# Fitting a minibinder to a bacterial ribosomal subunit interface protein

The starting design is an 87-residue minibinder that lays its first and third helices against a mostly helical face of a bacterial ribosomal subunit interface protein.

Target: MLAEDVKIRFSGFEPTQELRSAIYVLLNQLYLKSPSRSFVKVTFTLTNGIFEGVIKVTSTAENFVAKATDAHVANLSHKLVDAVHGQLEKWKSLRFDK

Starting design: DDDDEIFEKAMDIMLRILLSIVNQIAHDKNIDEKEKSSFISALSDLLKFAEDLLKKAKKKKADPKLIKQMEELKKLLERLLERLKSQ

Computed backbone of the complex, before any changes:
């Protein structure tokens, strides 16, 4: 059972159980690095052979959003997580500069 | 702590490899027995690494949430291997 604060939505395709589970584990890693009381939501949409993804991490402290596209949902998942992780690291560094 | 960061990075690496394998299997409907054996070998190596990592994390009393994630990754690897071997 993965954390209730992580939600994944798929539109235009149905993933295998293994793919869904692997993405959930990846998002939980991001969740652990996120601010307290964060909620992680990602939506994957397949349109005309191209996957689009939108990831949002919302919290009382800050919100992080990223969008990406890829021909492969696995690559897309990492692109989205890497983008939000970069935003998190920047946000954390600004807190420690004073 | 510093150990938790090391375990998190190791998990990220395993997940990148696993997601690549799952994606290849999903897109290649013509996998032959040689390719299937190669995927089983790679997944078996990942499972061994995950088991060793989980043992170390428990010994060092890593974050319980991180240990739970490692256990879920291990279960996912076991399930996928079982399905490939049964085919």
């Amino acid at each position: 059972m993965l954390a209730e604060d992580v939600k994944i939505r798929f539109s235009g395709f149905e993933p295998t159980q293994e793919l869904r589970s692997a993405i959930y584990v990846l998002l939980n890693q991001l969740y652990l690095k996120s601010p307290s009381r964060s909620f992680v939501k990602v939506t994957f949409t397949l349109t005309n052979g191209i996957f689009e993804g939108v990831i949002k991490v919302t919290s009382t402290a800050e919100n992080f959003v990223a969008k990406a596209t890829d021909a492969h949902v696995a690559n897309l998942s990492h692109k989205l997580v890497d983008a939000v992780h970069g935003q998190l690291e920047k946000w954390k560094s600004l807190r420690f500069d004073k | 702590d510093d150990d938790d960061e090391i375990f998190e990075k190791a998990m990220d690496i395993m997940l990148r490899i696993l997601l690549s394998i799952v994606n290849q299997i999903a897109h290649d409907k013509n996998i032959d027995e040689k390719e299937k054996s190669s995927f089983i070998s790679a997944l078996s190596d990942l499972l061994k690494f995950a088991e060793d990592l989980l043992k170390k994390a428990k010994k060092k009393k890593a974050d319980p949430k991180l240990i739970k994630q490692m256990e879920e990754l291990k279960k996912l690897l076991e399930r996928l291997l079982e399905r490939l071997k049964s085919q």

On binder helix 1, Leu15 and Leu19 cover target Ala22, Val25 and Leu26, while Arg16 pairs with target Asp82. Helix 3 runs from target Leu32 to Glu18. All structures are computed, and every outcome comes from comparing modelled interfaces rather than from measurement.

Each round makes substitutions in the reference, the best binder so far.

## The middle of helix 1

Round 1. I need a binder at least as good as the reference. Does Arg16Asn clear that bar?

Prediction: No, it falls short. Arg16 rests on target His78 and forms a salt bridge with Asp82, whereas the variant cannot be placed reliably. Short, neutral asparagine probably cannot replace that pairing.

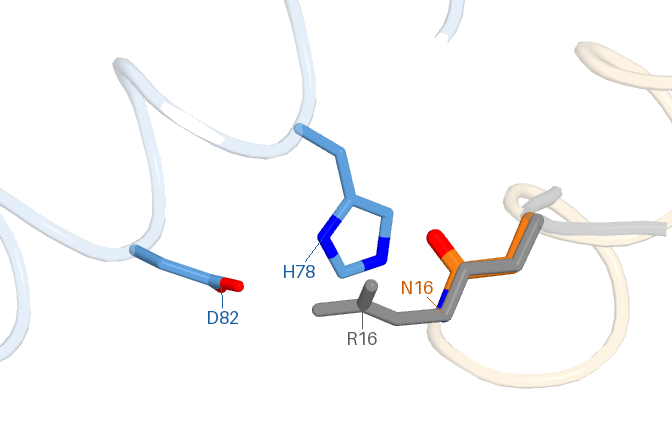
Arg16Asn, with the old side chain gray, the new one orange, and target His78 and Asp82 blue. In every panel, a dashed line is a polar contact in that particular model; the text goes by what most predictions agree on, which may be fewer bonds.

Round 2. Where does Leu15Thr land relative to the reference?

Prediction: Above it, becoming the new reference. Threonine keeps leucine's contacts with target Val25 and Leu26 and adds a hydrogen bond to Gln29, so it plausibly suits this partly polar spot. Hydrogen bonds elsewhere also shift.

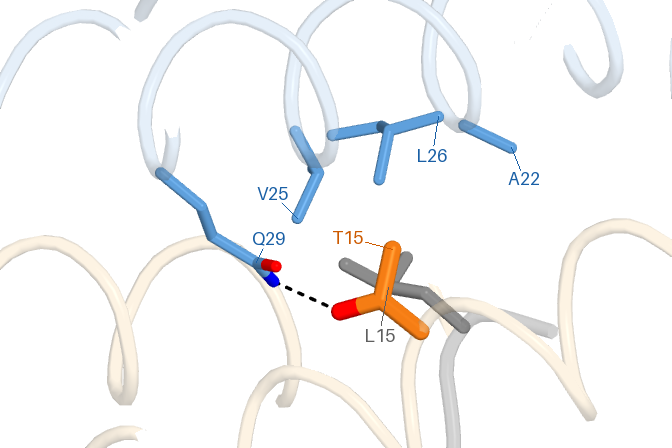
Leu15Thr beside target Val25, Leu26 and Gln29.

## Along helix 3

Round 3. Does Glu72Asn sacrifice binding strength?

Prediction: No, modelled strength is preserved, and the reference stays. A hydrogen bond to the backbone of target Met1 disappears, apparently at little cost.

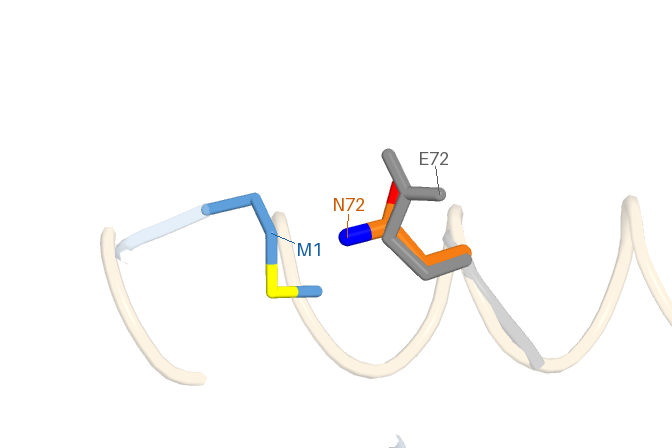
Glu72Asn near target Met1.

Round 4. Would you expect Arg83Met to help the binder engage its target?

Prediction: No, engagement seems unaffected. Methionine only grazes target Glu18, where arginine forms a salt bridge, suggesting that this charge pair is dispensable.

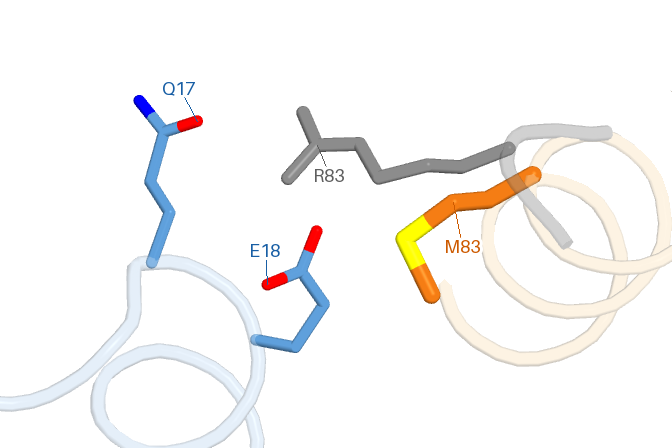
Arg83Met near target Gln17 and Glu18.

Round 5. Can I order Gln69Asn without worrying about losing binding?

Prediction: Yes, binding is expected to improve greatly, and this becomes the reference. Glutamine lies against target Asn28, Gln29 and Leu32. Asparagine, one carbon shorter, hydrogen-bonds to target Asn28 and the Val25 backbone. Binder Leu66 and Leu73 also reach target Leu32 and Val25, respectively, suggesting a closer fit.

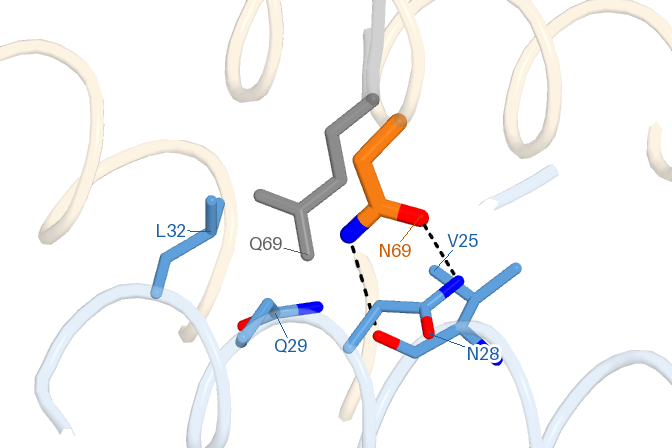
Gln69Asn among target Val25, Asn28, Gln29 and Leu32.

## Around the target's Glu18 to Lys33 helix

Round 6. Is Met11Ala at least as good as the reference?

Prediction: No, it falls short. Packing against target Gln29 gives way to a backbone hydrogen bond, while binder Asn69 and Leu73 lose packing against target Asn28 and Val25. Removing bulk may loosen the wider interface.

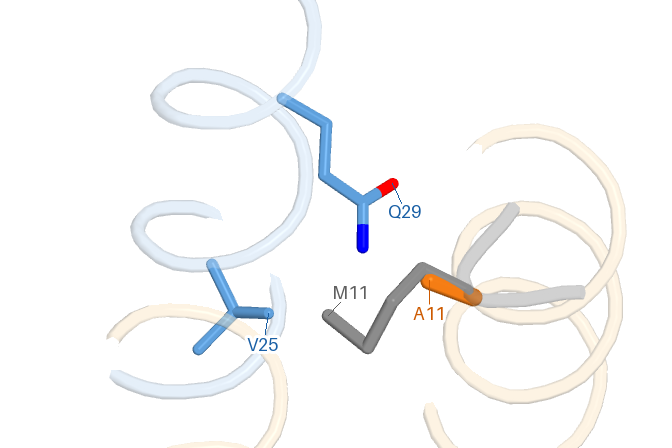
Met11Ala beside target Val25 and Gln29.

Round 7. Where does Glu72Arg stand against the reference?

Prediction: On par. Glutamate now only brushes target Val25. Arginine reaches target Tyr24, but binder Asn69 loses its hydrogen bond to target Asn28, perhaps offsetting the gain.

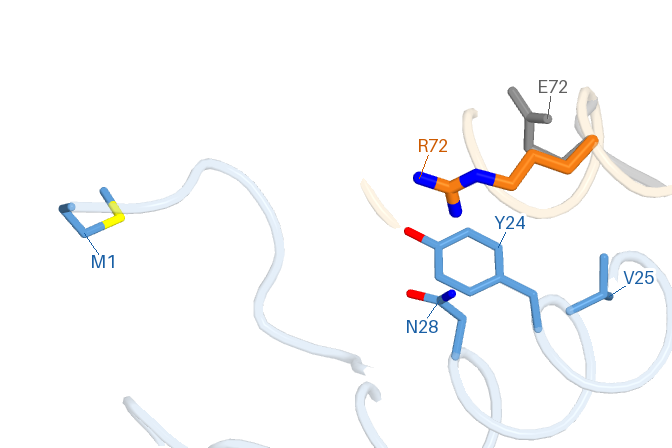
Glu72Arg with target Tyr24, Val25 and Asn28.

Round 8. Does Glu72Trp cost binding strength?

Prediction: No, computed strength holds. Tryptophan trades a glancing contact with target Val25 for packing against Leu2, with no evident benefit.

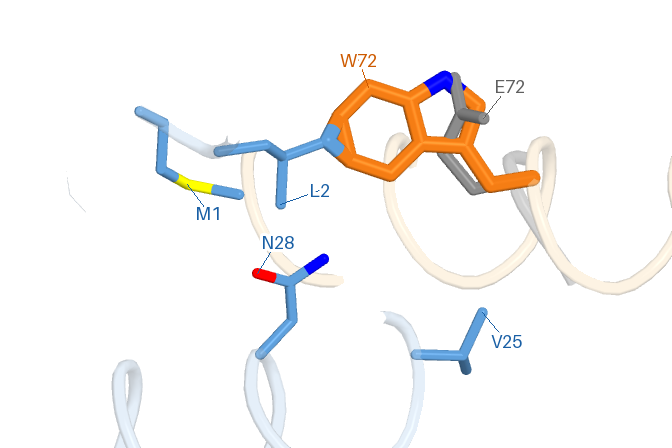
Glu72Trp near target Leu2 and Val25.

Round 9. Should Arg79Lys help engagement?

Prediction: No, it seems to make no difference. Arginine hardly reaches target Ser21 and lysine makes no lasting contact, so little appears to be at stake.

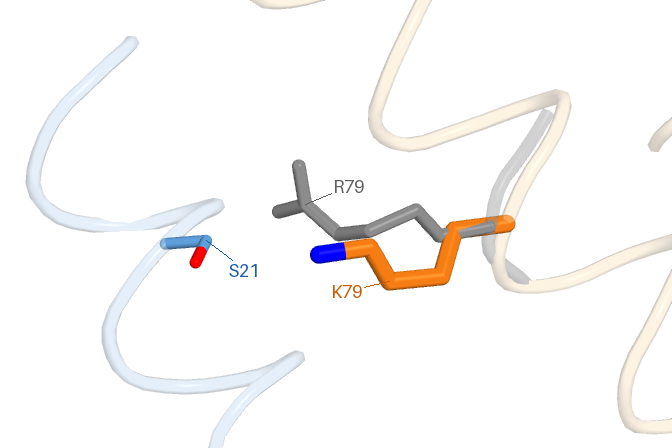
Arg79Lys near target Ser21.

Round 10. Can I order Arg16Phe + Glu72Gly + Arg83Asn without risking binding?

Prediction: No, predicted binding drops sharply. Phe16 still meets target His78 but loses the hydrogen bond to it and the Asp82 salt bridge. Gly72 skims target Met1, and Asn83 replaces the salt bridge to target Glu18 with a hydrogen bond. Earlier rounds make losing Arg16 the main suspect, although glycine may also destabilize helix 3.

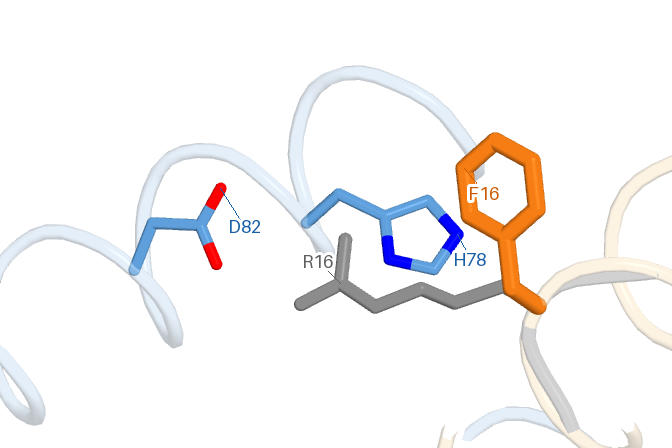
Arg16Phe beside target His78 and Asp82.

Round 11. Does Asp12Gln meet the standard of the reference?

Prediction: Yes, it matches it. Both side chains merely brush the target around Gln29. Binder Glu8 gains a salt bridge to target Lys33, while binder Met11 and Thr15 lose some packing.

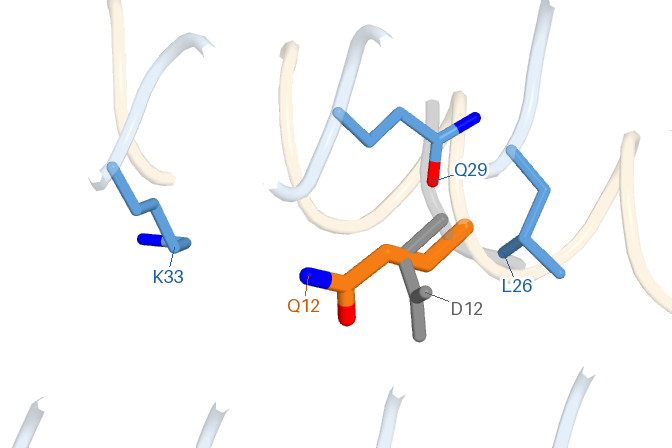
Asp12Gln with target Leu26, Gln29 and Lys33.

Round 12. Where does Asp12Ser + Glu72Met + Leu76Val land?

Prediction: Above the reference, and all three carry forward. Ser12 stays marginal, Met72 settles against target Val25, and Val76 keeps target Ser21 while releasing Glu18 and Ala22. Binder Leu18 now meets that alanine, and binder His27 hydrogen-bonds to target His72. The helices may seat better, but no single substitution can take the credit.

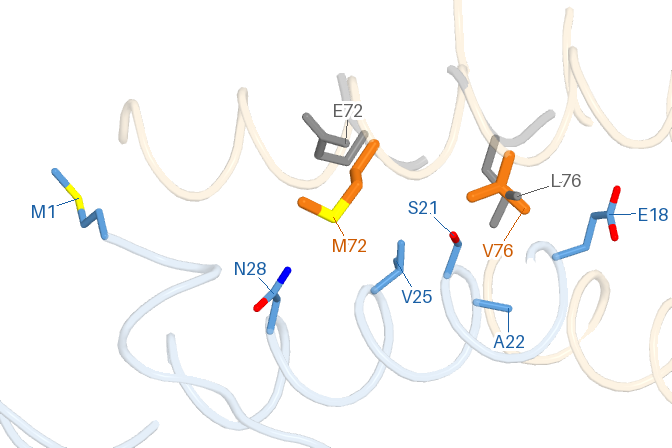
Leu76Val and Glu72Met with target Glu18, Ser21, Ala22 and Val25.

Round 13. Does Glu8Asp give up binding strength?

Prediction: No, expected strength is unchanged. The shorter acid still touches target Lys33 but loses the salt bridge, which apparently contributes little.

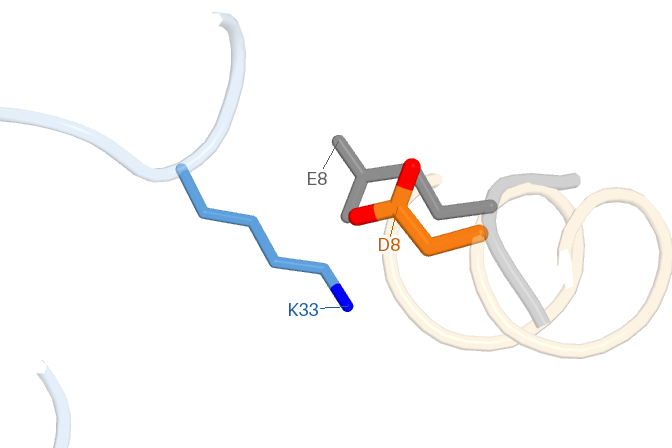
Glu8Asp beside target Lys33.

Round 14. Would you expect Leu73Phe to help?

Prediction: No, it should hinder engagement. Both side chains contact target Val25, but binder Asn69 loses its packing there and its hydrogen bond to target Asn28, gaining one to Gln29. The bulkier ring may displace this neighbor.

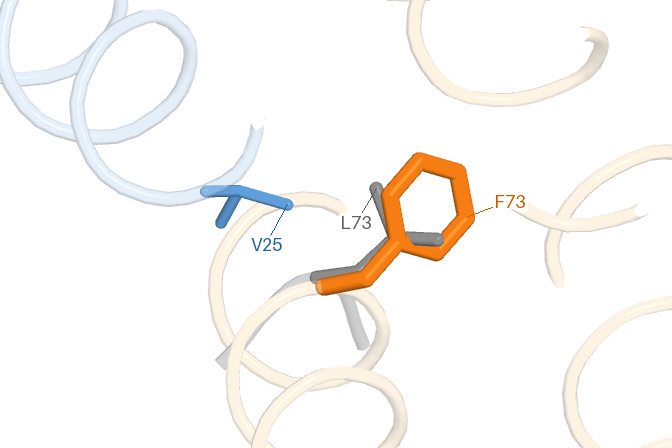
Leu73Phe against target Val25.

## Facing target Ala74 and His78

Round 15. Can I order Leu19Arg without fear of losing binding?

Prediction: No, modelled binding falls steeply. Binder Leu19 nestles among target Ala22, Leu26, Ala74 and His78, and the variant finds no dependable placement. This largely nonpolar pocket probably cannot accommodate a long, charged side chain.

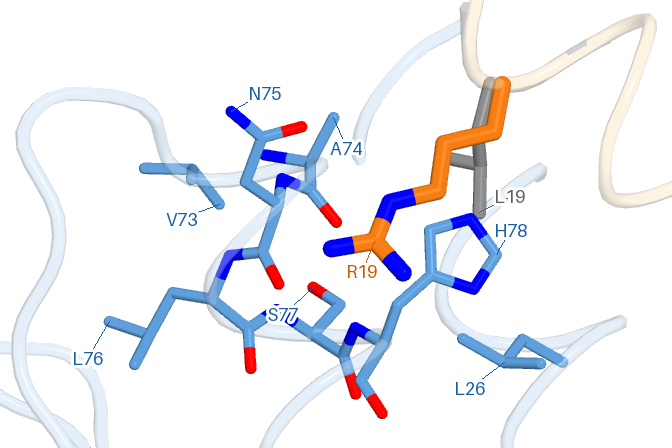
Leu19Arg laid onto the earlier design's pose, near target Leu26, Ala74 and His78.

Round 16. Does Thr15Phe + Leu19Phe + Leu73Thr clear the bar set by the reference?

Prediction: No, it falls far short. The original residues contact target Gln29, the Leu26 pocket and Val25, but the variant's position is too uncertain to assign contacts. Crowding by two rings is plausible, though the effects cannot be separated.

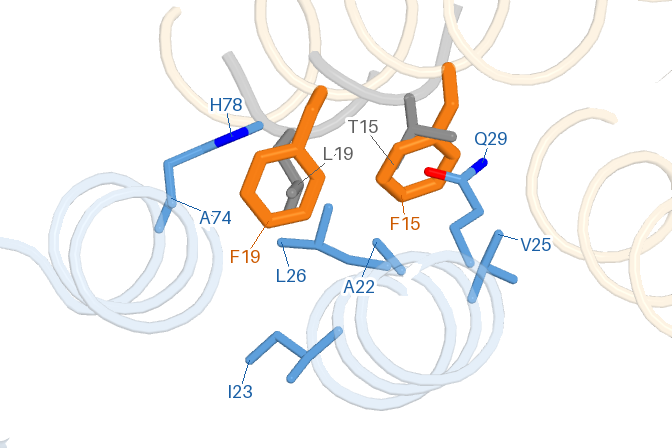
Leu19Phe and Thr15Phe with target Ala22, Leu26, Gln29, Ala74 and His78.

Round 17. How does Asn23Gln compare with the reference?

Prediction: On par. Glutamine keeps the contacts with target His72 and Ala74 and adds a hydrogen bond to the latter's backbone, without apparent gain.

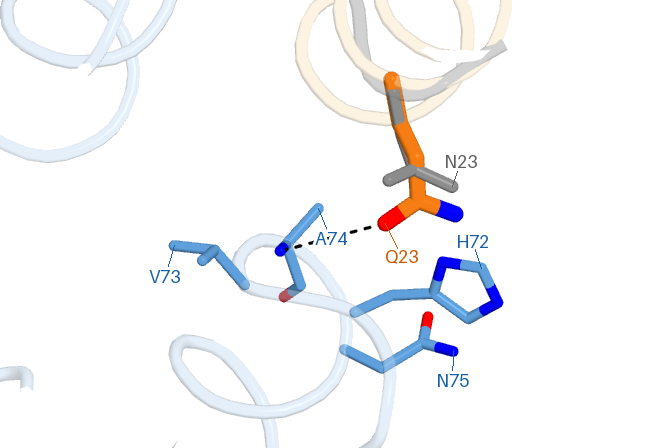
Asn23Gln beside target His72 and Ala74.

Round 18. Does Arg16Phe + Leu19Val + Lys65Phe sacrifice binding strength?

Prediction: Yes, much predicted strength is lost. Phe16 cannot pair with target Asp82, and Val19 no longer reaches target Leu26 or His78. Phe65 exchanges target Met1 for Asn28 and Tyr31. The helix 1 losses probably dominate, though none is isolated here.

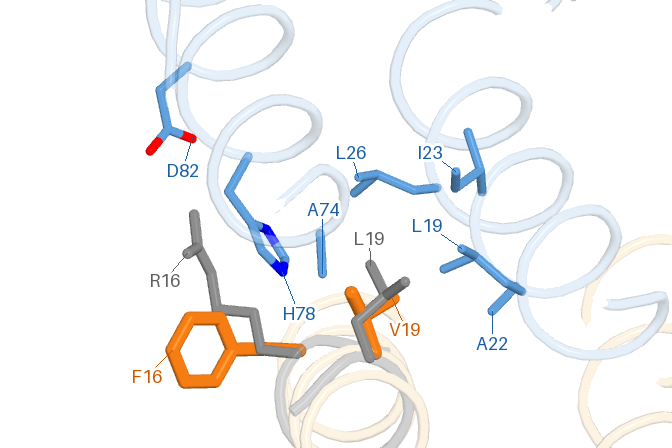
Leu19Val and Arg16Phe with target Ala22, Leu26, His78 and Asp82.

## Beside target Val25 and Asn28

Round 19. Would Asn69Ser help the binder engage?

Prediction: No, it should hinder engagement severely. Serine keeps the hydrogen bond to target Asn28 but loses both the packing and the backbone bond at Val25, and binder Leu66 leaves target Leu32. Serine seems too short to span both of asparagine's partners.

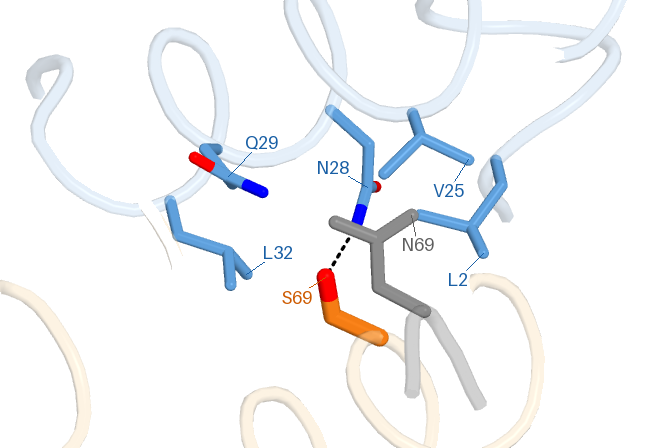
Asn69Ser among target Val25, Asn28 and Leu32.

## The whole interface

The best design is the reference from round 12, carrying Asp12Ser + Leu15Thr + Gln69Asn + Glu72Met + Leu76Val. It has a confidently modelled interface and is predicted to bind far better than the start.

Final design: DDDDEIFEKAMSIMTRILLSIVNQIAHDKNIDEKEKSSFISALSDLLKFAEDLLKKAKKKKADPKLIKNMEMLKKVLERLLERLKSQ

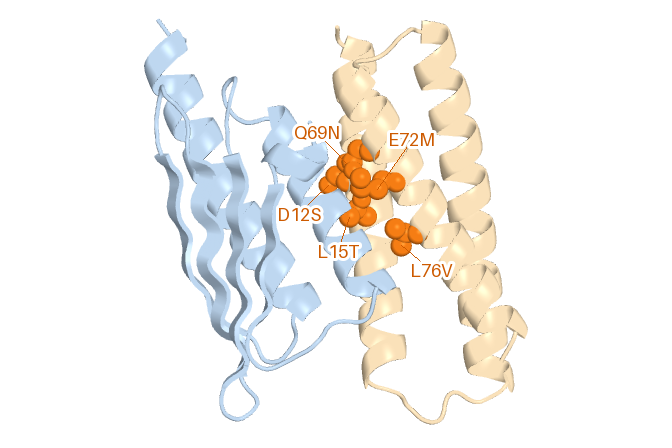
The final complex, with the target pale blue, the binder pale orange, and side chains that differ from the start as orange spheres.

On binder helix 1, the predictions favor arginine at 16 opposite target Asp82, leucine at 19 filling the pocket between target Leu26 and Ala74, and threonine at 15 bonding to target Gln29. On helix 3, they favor asparagine at 69, whose amide reaches both target Asn28 and the Val25 backbone, with leucine at 73 nearby. Binder Ser12, Met72 and Val76 are supported only as a group.

Binder positions 8, 12, 23, 72, 79 and 83 tolerate the single substitutions tried, so a contact gained or lost need not matter. The models argue against removing the binder's Arg16 charge, trimming Met11 to alanine, putting a long charged residue at 19, enlarging Leu73 to phenylalanine, or making Asn69 longer or shorter.